Substitutions in a minibinder against a blue copper domain protein

The target is the blue (type 1) copper domain-containing protein from a Chloroflexota bacterium.

Target sequence: MARWKSRTAIAASALFTTAILTACSAPFIGGGTCSPKGGSTGPANQVLRVVSDSQTVGAYKPKTITITSGQSIEWAWEDTGNPHSVTAENGSFDSCLQKAGYTFVVSFATPGTYAYKCSIHPDMKGTVNVT

Starting binder: DELIEEIEELFYKGALKLREKYKKIISEKEALTHFVASFLMSQGFDKLANKTAKLLVESSEEGIEIILKGAVEYLKSQGVDLEKLKEKAKEYIQ

Computed backbone of the complex, before any changes:
Amino acid sequence: MARWKSRTAIAASALFTTAILTACSAPFIGGGTCSPKGGSTGPANQVLRVVSDSQTVGAYKPKTITITSGQSIEWAWEDTGNPHSVTAENGSFDSCLQKAGYTFVVSFATPGTYAYKCSIHPDMKGTVNVT
Amino acid sequence: DELIEEIEELFYKGALKLREKYKKIISEKEALTHFVASFLMSQGFDKLANKTAKLLVESSEEGIEIILKGAVEYLKSQGVDLEKLKEKAKEYIQ
């Protein structure tokens, strides 16, 4: 059963004010937020669309693409209703969560398979094959 | 205090609506993460949205309410009018 129905748990915590005095905002005070990394500049060889999807919330179109080493890809955010990211599973690039109108370019120098996903929509996945 | 709890309740309500839209494929945590990130970005709090989403994705079930409360308390500490934020959240759920 979801704790979302338990307002009394939150209200009961108010009865123990000393236990509630922990600094709930402390994780947000310092510490870094996400900053885009692994991006590049210059014209892209391919353009991929970041769009809405009724099953996975968002999708990359095309989901799988093959390019040659040295080529670059631009992701263009088109989903006006939901934020998405382009986040490499190996950590080599990350757009962070972005809104429609954003673009993110990555150049791929090393041959290999680069799986990526949205950081908050786990079924929203893509693959770049670099030959 | 009560206003913070009301805003948190709206986050859960928004997450529930999203979960109904995408059926049971989306877990409760995924739906909360999606709603909160989307709402905060719609209000111009992009950095907080990214941080909150990361914390929620990495948290256990027990940590979720602490993270949500912390995000709202952070906004309060930054001078955000929580009554206005509550009204915006209600509008956003629709």
């Amino acid at each position: 059963m979801a704790r979302w129905k338990s307002r009394t748990a939150i209200a009961a915590s108010a009865l123990f004010t000393t236990a509630i005095l922990t600094a709930c905002s402390a994780p947000f005070i310092g510490g870094g937020t996400c900053s885009p990394k692994g991006g590049s500049t210059g014209p892209a060889n391919q353009v991929l669309r970041v769009v809405s999807d009724s099953q996975t919330v968002g999708a990359y179109k095309p989901k799988t693409i093959t390019i040659t080493s040295g080529q670059s890809i631009e992701w263009a955010w088109e989903d006006t209703g939901n934020p998405h990211s382009v986040t490499a599973e190996n950590g080599s690039f990350d757009s962070c969560l972005q809104k429609a109108g954003y673009t993110f370019v990555v150049s791929f120098a090393t041959p290999g398979t680069y799986a990526y996903k949205c950081s908050i929509h786990p079924d929203m996945k893509g693959t770049v094959n670099v030959t | 205090d009560e206003l913070i709890e009301e805003i948190e309740e709206l986050f859960y309500k928004g997450a529930l609506k999203l979960r109904e839209k995408y059926k049971k494929i989306i877990s409760e945590k995924e739906a909360l993460t999606h709603f909160v990130a989307s709402f905060l970005m719609s209000q111009g709090f992009d950095k907080l949205a990214n941080k909150t989403a990361k914390l929620l994705v990495e948290s256990s079930e027990e940590g979720i309410e602490i993270i949500l409360k912390g995000a709202v308390e952070y906004l309060k500490s930054q001078g955000v009018d929580l009554e206005k934020l509550k009204e915006k959240a209600k509008e956003y759920i629709q």

None of these binders has been made or assayed, so all structures and binding effects are computed predictions.

1. Q: The binder's Asn50, in helix 3, rests against target Cys34 and Leu97 and hydrogen-bonds to the Leu97 backbone. What would you expect from p.Asn50Phe? A: Expect much weaker binding. No reliable bound arrangement emerges. A phenyl ring cannot replace the amide's hydrogen bond and is probably too bulky here. The starting design remains the running best.

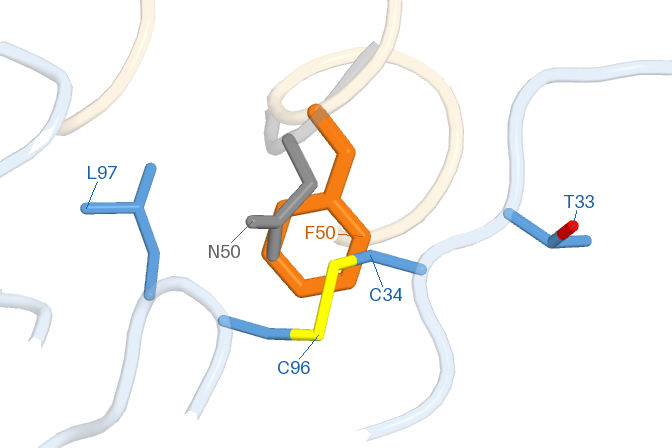
The site of p.Asn50Phe, with the old side chain gray, the new one orange, and target Thr33, Cys34, Cys96 and Leu97 blue. In every panel, a dashed line is a polar contact in that particular model; the text counts only contacts that most of the models share.

2. Q: Binder Glu30, in helix 2, lies against target Pro122, while binder Ala49, in helix 3, grazes target Leu97. Would p.Glu30Leu with p.Ala49Asn strengthen the grip? A: No, the predicted grip is far weaker, and both are discarded. The binder cannot be placed with confidence, so no contacts show which substitution does the damage.

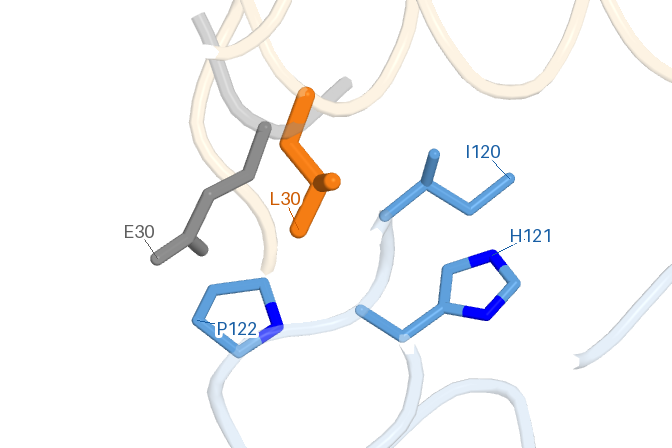
The substitution p.Glu30Leu beside target Ile120, His121 and Pro122.

3. Q: Binder His34, in helix 2, hydrogen-bonds to target Asn82 and leans on His121. Binder Gly70, in helix 4, only brushes target Cys24 and Phe28. Is p.His34Leu with p.Gly70Ser enhancing, neutral or detrimental for affinity? A: Detrimental, by prediction, and the pair is not kept. Leu34 contacts target Val57, Asn82 and His121, and Ser70 meets target Phe28. Binder Tyr22 gains a hydrogen bond to target Asn82, and binder Ile25 reaches target Gln55. Losing the hydrogen bond from position 34 may outweigh these gains, though neither substitution is isolated.

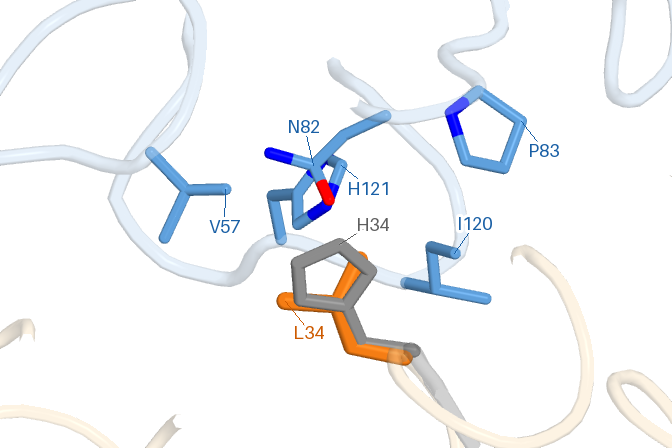
The substitution p.His34Leu among target Val57, Asn82 and His121.

4. Q: Binder Asn50 touches target Cys34 and bonds to the Leu97 backbone, whereas binder Lys69, in helix 4, has no lasting target contact. What should follow from p.Asn50Leu with p.Lys69Met? A: Expect far weaker binding, so neither is retained. The complex has no dependable geometry. Leucine is close to asparagine in size but nonpolar, which suggests that the amide matters, although Met69 could contribute.

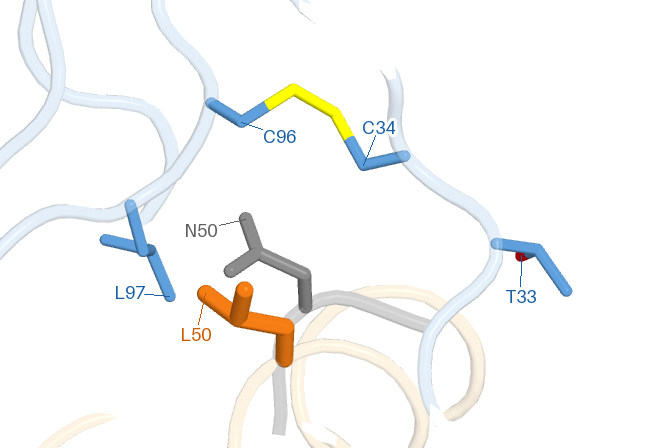
The substitution p.Asn50Leu near target Cys34, Cys96 and Leu97.

5. Q: Binder Leu16, in helix 1, sits against target Trp4, and binder Ser38, in helix 2, against target Pro83. Would p.Leu16Lys with p.Ser38Pro tighten the hold? A: No, the modelled hold is much weaker, and the running best stands. No credible docking results. Proline may distort helix 2, and lysine may put charge on a hydrophobic contact, but their effects cannot be separated.

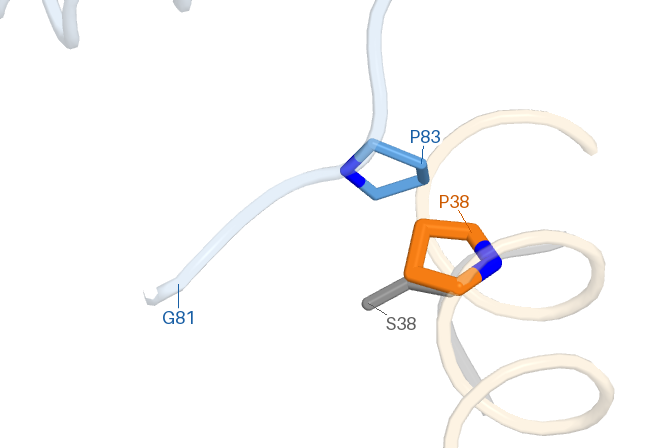
The substitution p.Ser38Pro, superimposed on the earlier design's pose, with target Gly81 and Pro83.

6. Q: Binder His34 engages target Asn82 and His121, while binder Glu65, in helix 4, makes no consistent contact. How would you classify p.His34Lys with p.Glu65Asp? A: Strongly detrimental to predicted affinity, and both are dropped. The binding mode becomes uncertain. A long, charged lysine probably cannot place its polar group where histidine does, though an effect of Asp65 is not excluded.

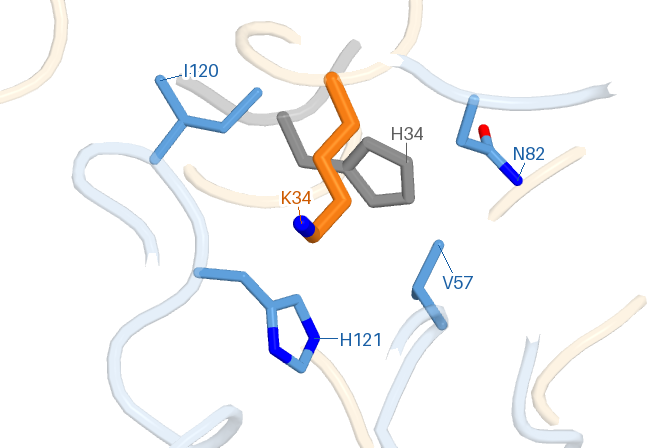
The substitution p.His34Lys with target Val57, Asn82, Ile120 and His121.

7. Q: Binder Asn50 fits against target Cys34 and Leu97, bonding to the latter's backbone. What would you expect from p.Asn50Ile alone? A: Expect a large loss of binding, leaving the running best unchanged. Ile50 hardly reaches either residue, and the binder shifts. Binder Lys47 loses target Thr33, while binder His34 gains a hydrogen bond to target His121. The amide's bond to the backbone seems to hold helix 3 in register, which a branched hydrocarbon cannot do.

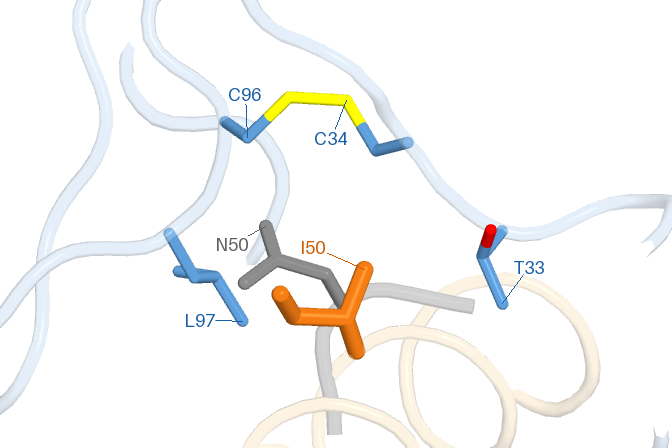
The substitution p.Asn50Ile beside target Thr33, Cys34 and Leu97.

8. Q: Binder Ser38 contacts target Pro83, and binder Glu65 has no regular partner on the target. Would p.Ser38His with p.Glu65Leu strengthen binding? A: No, computed binding weakens, and the pair is set aside. His38 hydrogen-bonds to target Asn82 and His121 and presses on Asn82 and Pro83, while Leu65 stays unengaged. Binder His34, however, loses its bond to target Asn82, so the two histidines may be competing for one polar patch.

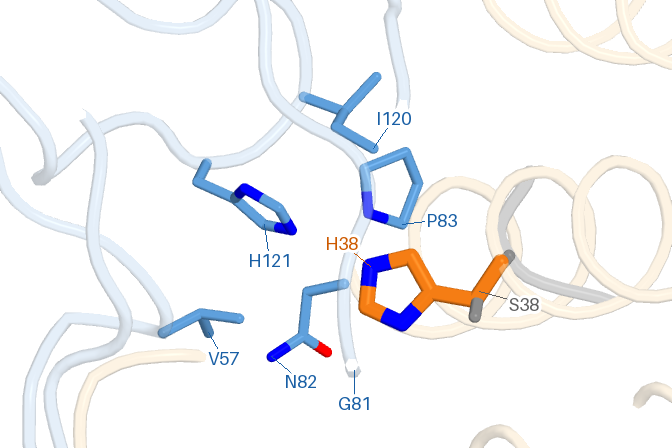
The substitution p.Ser38His among target Asn82, Pro83 and His121.

9. Q: Binder Tyr22, in helix 1, lies across target Ser54 and Val57, and binder Glu62, in helix 4, lacks a stable contact. Is p.Tyr22Val with p.Glu62Tyr enhancing, neutral or detrimental? A: Detrimental in the prediction, so neither carries forward. Val22 only skims target Ser54, Gln55 and Val57, and Tyr62 finds no partner. Binder His34 gains a hydrogen bond to target His121 and binder Tyr74 meets target Ile29, but valine is probably too short to replace the aromatic ring.

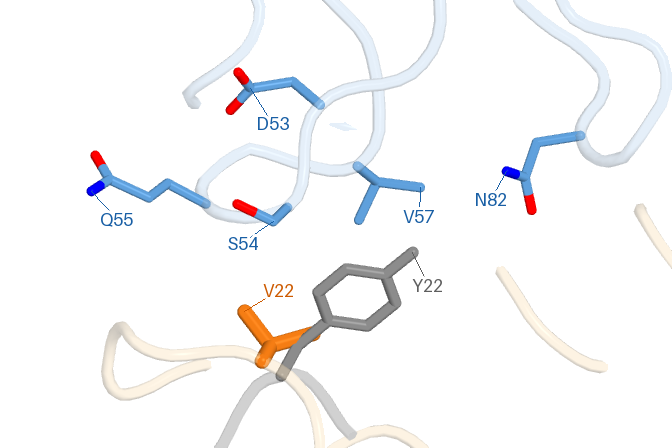
The substitution p.Tyr22Val near target Ser54, Gln55 and Val57.

10. Q: Binder Met41, in helix 2, spans target Pro83, Leu97, Gln98 and Lys99, with a backbone hydrogen bond to Lys99. What would you expect from p.Met41Ala? A: Expect much weaker binding, so Met41 stays. The variant has no convincing bound position. Alanine retains the backbone groups, so the likely cause is lost packing by the long, flexible side chain.

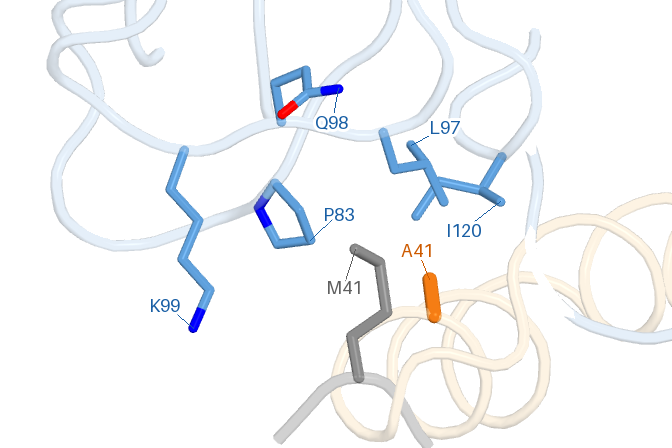
The substitution p.Met41Ala with target Pro83, Leu97, Gln98 and Lys99.

11. Q: Binder Leu85 and Ala89, in helix 5, make no persistent contact with the target. Would p.Leu85Ile with p.Ala89Leu strengthen the grip? A: Yes, predicted binding is stronger, and both enter the running best. Neither new residue engages the target, so the contacts do not explain the gain. Better packing within the binder is one possibility.

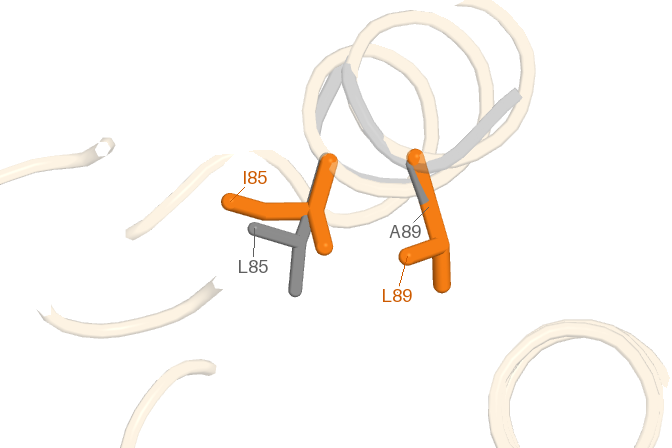
The substitutions p.Leu85Ile and p.Ala89Leu, with the old binder superimposed on the new pose and no target residue close enough to draw.

12. Q: Binder Glu5, in helix 1, has no settled contact, and binder Ala37, in helix 2, lightly touches target Leu97 and Ile120. How would you classify p.Glu5Asp with p.Ala37Arg? A: Severely detrimental to modelled affinity, and both are rejected. No trustworthy complex emerges. Arginine probably forces bulk and charge into a tight hydrophobic space, although it is not tested alone.

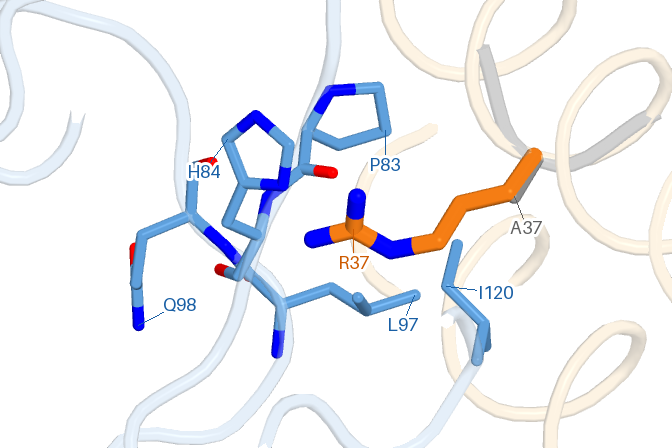
The substitution p.Ala37Arg, superimposed on the earlier design's pose, near target Pro83, Leu97 and Ile120.

13. Q: Binder Asn50 still contacts target Cys34 and Leu97 and bonds to the Leu97 backbone. What should follow from p.Asn50Ser? A: Expect weaker binding, so Asn50 is retained. Ser50 keeps target Cys34 but loses Leu97, and the binder moves. Polarity alone appears insufficient, since serine is probably too short to reach the backbone.

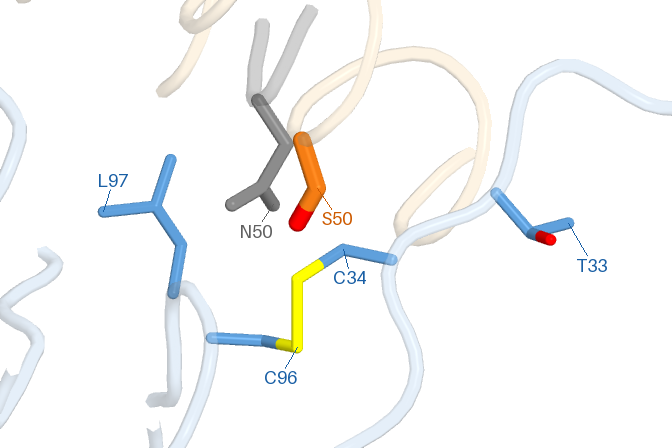
The substitution p.Asn50Ser beside target Cys34, Cys96 and Leu97.

14. Q: Binder Ile26, in a loop, just grazes target Gln55 and Val57. Would p.Ile26Ser improve the hold? A: No, predicted binding stays roughly where it is, and the running best keeps Ile26. Ser26 has no lasting contact. Binder His34 trades packing against target Asn82 for target Val57, and the binder's own Val57 loses target Ile120. The light contact at position 26 seems to contribute little.

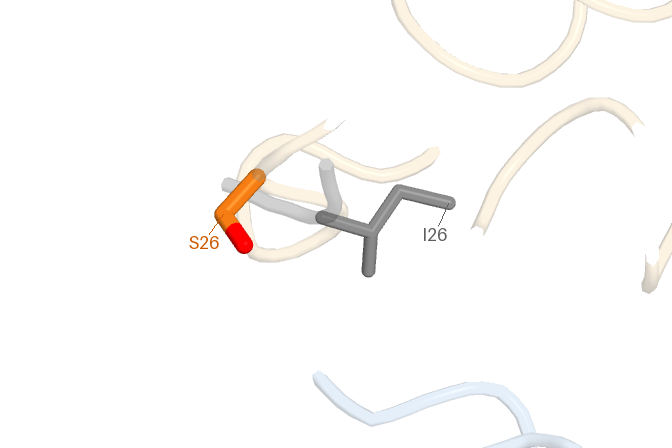
The substitution p.Ile26Ser, with the old binder superimposed on the new pose and no target residue within drawing range.

15. Q: In the running best, binder Leu16 no longer has a stable target contact, and binder Gly70 brushes target Cys24 and Phe28. Is p.Leu16Glu with p.Gly70Ser enhancing, neutral or detrimental? A: Enhancing, by prediction, and both carry forward. Ser70 settles against target Phe28, while Glu16 makes no regular contact. Serine may fill a small gap, and glutamate may suit an exposed position, but neither earns sole credit. Because Ser70 also appears in step 3, that loss now points more toward Leu34.

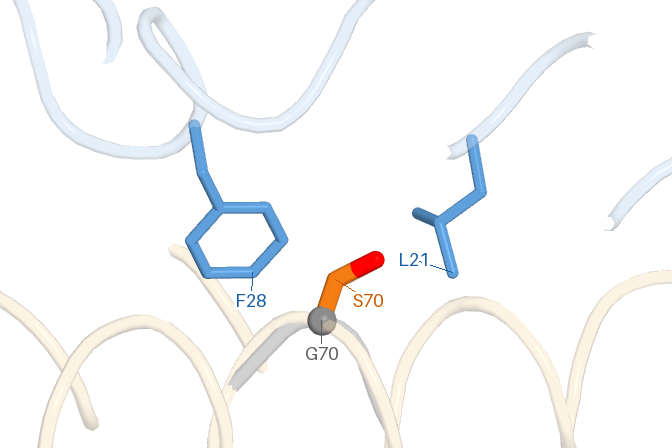
The substitution p.Gly70Ser, with the old binder superimposed on the new pose, near target Leu21 and Phe28.

16. Q: Binder His34 hydrogen-bonds to target Asn82 and lies against Asn82 and His121. What would you expect from p.His34Thr? A: Expect stronger binding, and Thr34 joins the running best. It touches both target residues and hydrogen-bonds to His121. Binder Tyr22 now bonds to target Asn82, binder Leu32 meets target Trp4, and binder Ser38 exchanges contact with target Pro83 for a hydrogen bond to the Gly81 backbone. A compact polar residue seems to leave its neighbours room while keeping a bond of its own, a combination that neither leucine nor lysine offers.

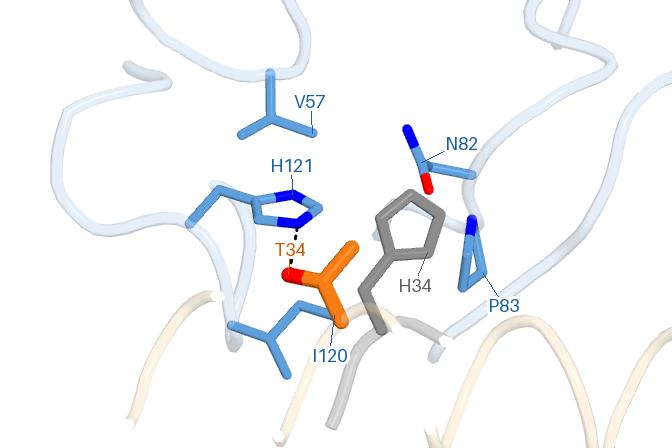
The substitution p.His34Thr among target Asn82, Pro83 and His121.

17. Q: Binder Ser38 bonds to the backbone of target Gly81, and binder Asn50 to that of target Leu97 while also touching Cys34. Would p.Ser38Val with p.Asn50Trp strengthen the grip? A: No, the computed grip is far weaker, and neither is kept. The binder's placement becomes unreliable. Replacing both small hydrogen-bonding groups with larger, hydrophobic ones probably removes two anchors, consistent with the other results at position 50.

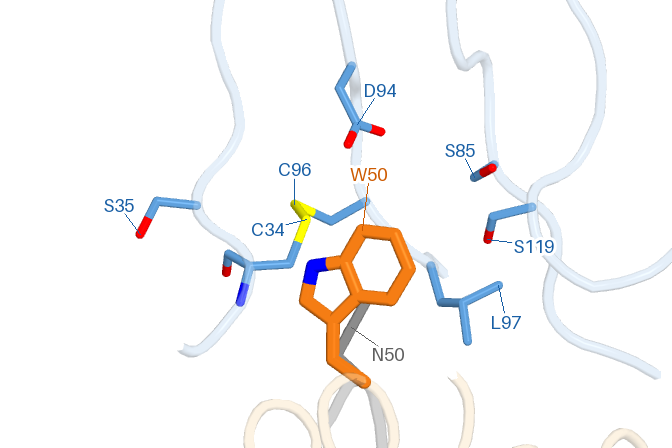
The substitution p.Asn50Trp, superimposed on the earlier design's pose, near target Cys34, Cys96 and Leu97.

18. Q: Binder Glu65 now makes glancing contact with target Lys5. How would you classify p.Glu65Trp? A: Neutral for predicted affinity, so it is not adopted. Trp65 rests on target Ile10, and binder Glu8 gains a salt bridge with target Arg7. These contacts may be too peripheral to matter.

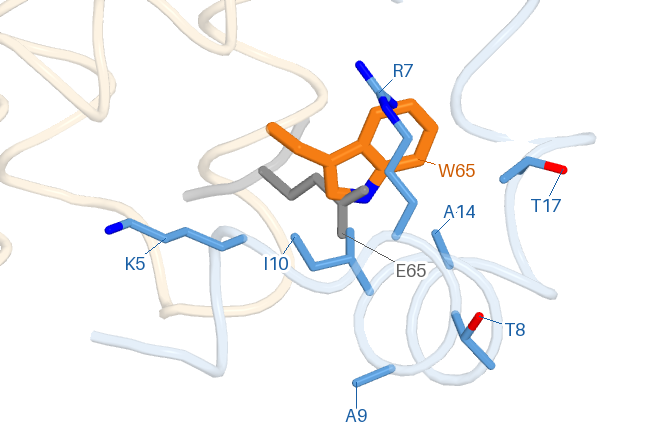
The substitution p.Glu65Trp near target Lys5, Arg7 and Ile10.

The overall best is the design from step 16, which carries p.Leu16Glu, p.His34Thr, p.Gly70Ser, p.Leu85Ile and p.Ala89Leu. It is predicted to bind far better than the start, and its interface is modelled with confidence.

Final binder: DELIEEIEELFYKGAEKLREKYKKIISEKEALTTFVASFLMSQGFDKLANKTAKLLVESSEEGIEIILKSAVEYLKSQGVDLEKIKEKLKEYIQ

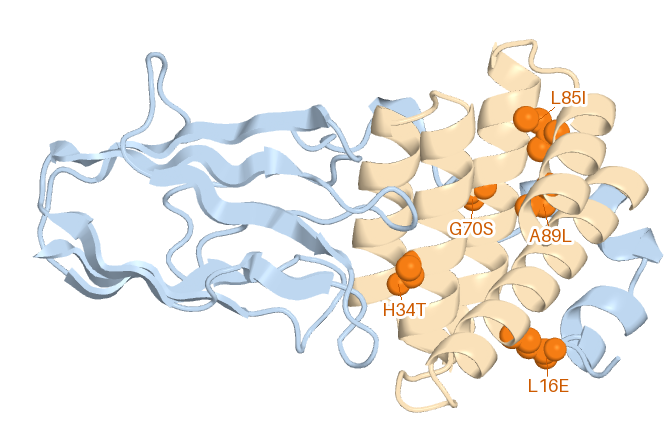
The whole final complex, with the target pale blue, the binder pale orange, and side chains that differ from the start as orange spheres.

The predictions favor precisely sized polar side chains surrounded by hydrophobic packing. On the binder, position 50 wants asparagine, bonded to the backbone of target Leu97, and position 41 wants methionine's reach across target Pro83, Leu97 and Gln98. Position 34 does best with a compact threonine bonded to target His121. Paired substitutions suggest, less firmly, keeping Ala37 small, Ser38 small and polar, and Tyr22 long enough to reach target Ser54, Val57 and Asn82.

Around this centre, binder Leu48, Leu55, Ser70 and Tyr74 gather on target Phe28, and binder Tyr12, Glu28, Leu32 and Ile64 on target Trp4. Binder Asp46 forms a salt bridge with target Lys99. None of these contacts is tested individually. Away from the interface, the binder's Ile85 and Leu89 are favored as a pair.

The predictions argue against replacing binder Asn50, trimming Met41 or Tyr22, putting leucine or lysine at position 34, and introducing bulk at 37 or 38 or proline at 38. Extra contacts alone do not ensure better predicted binding.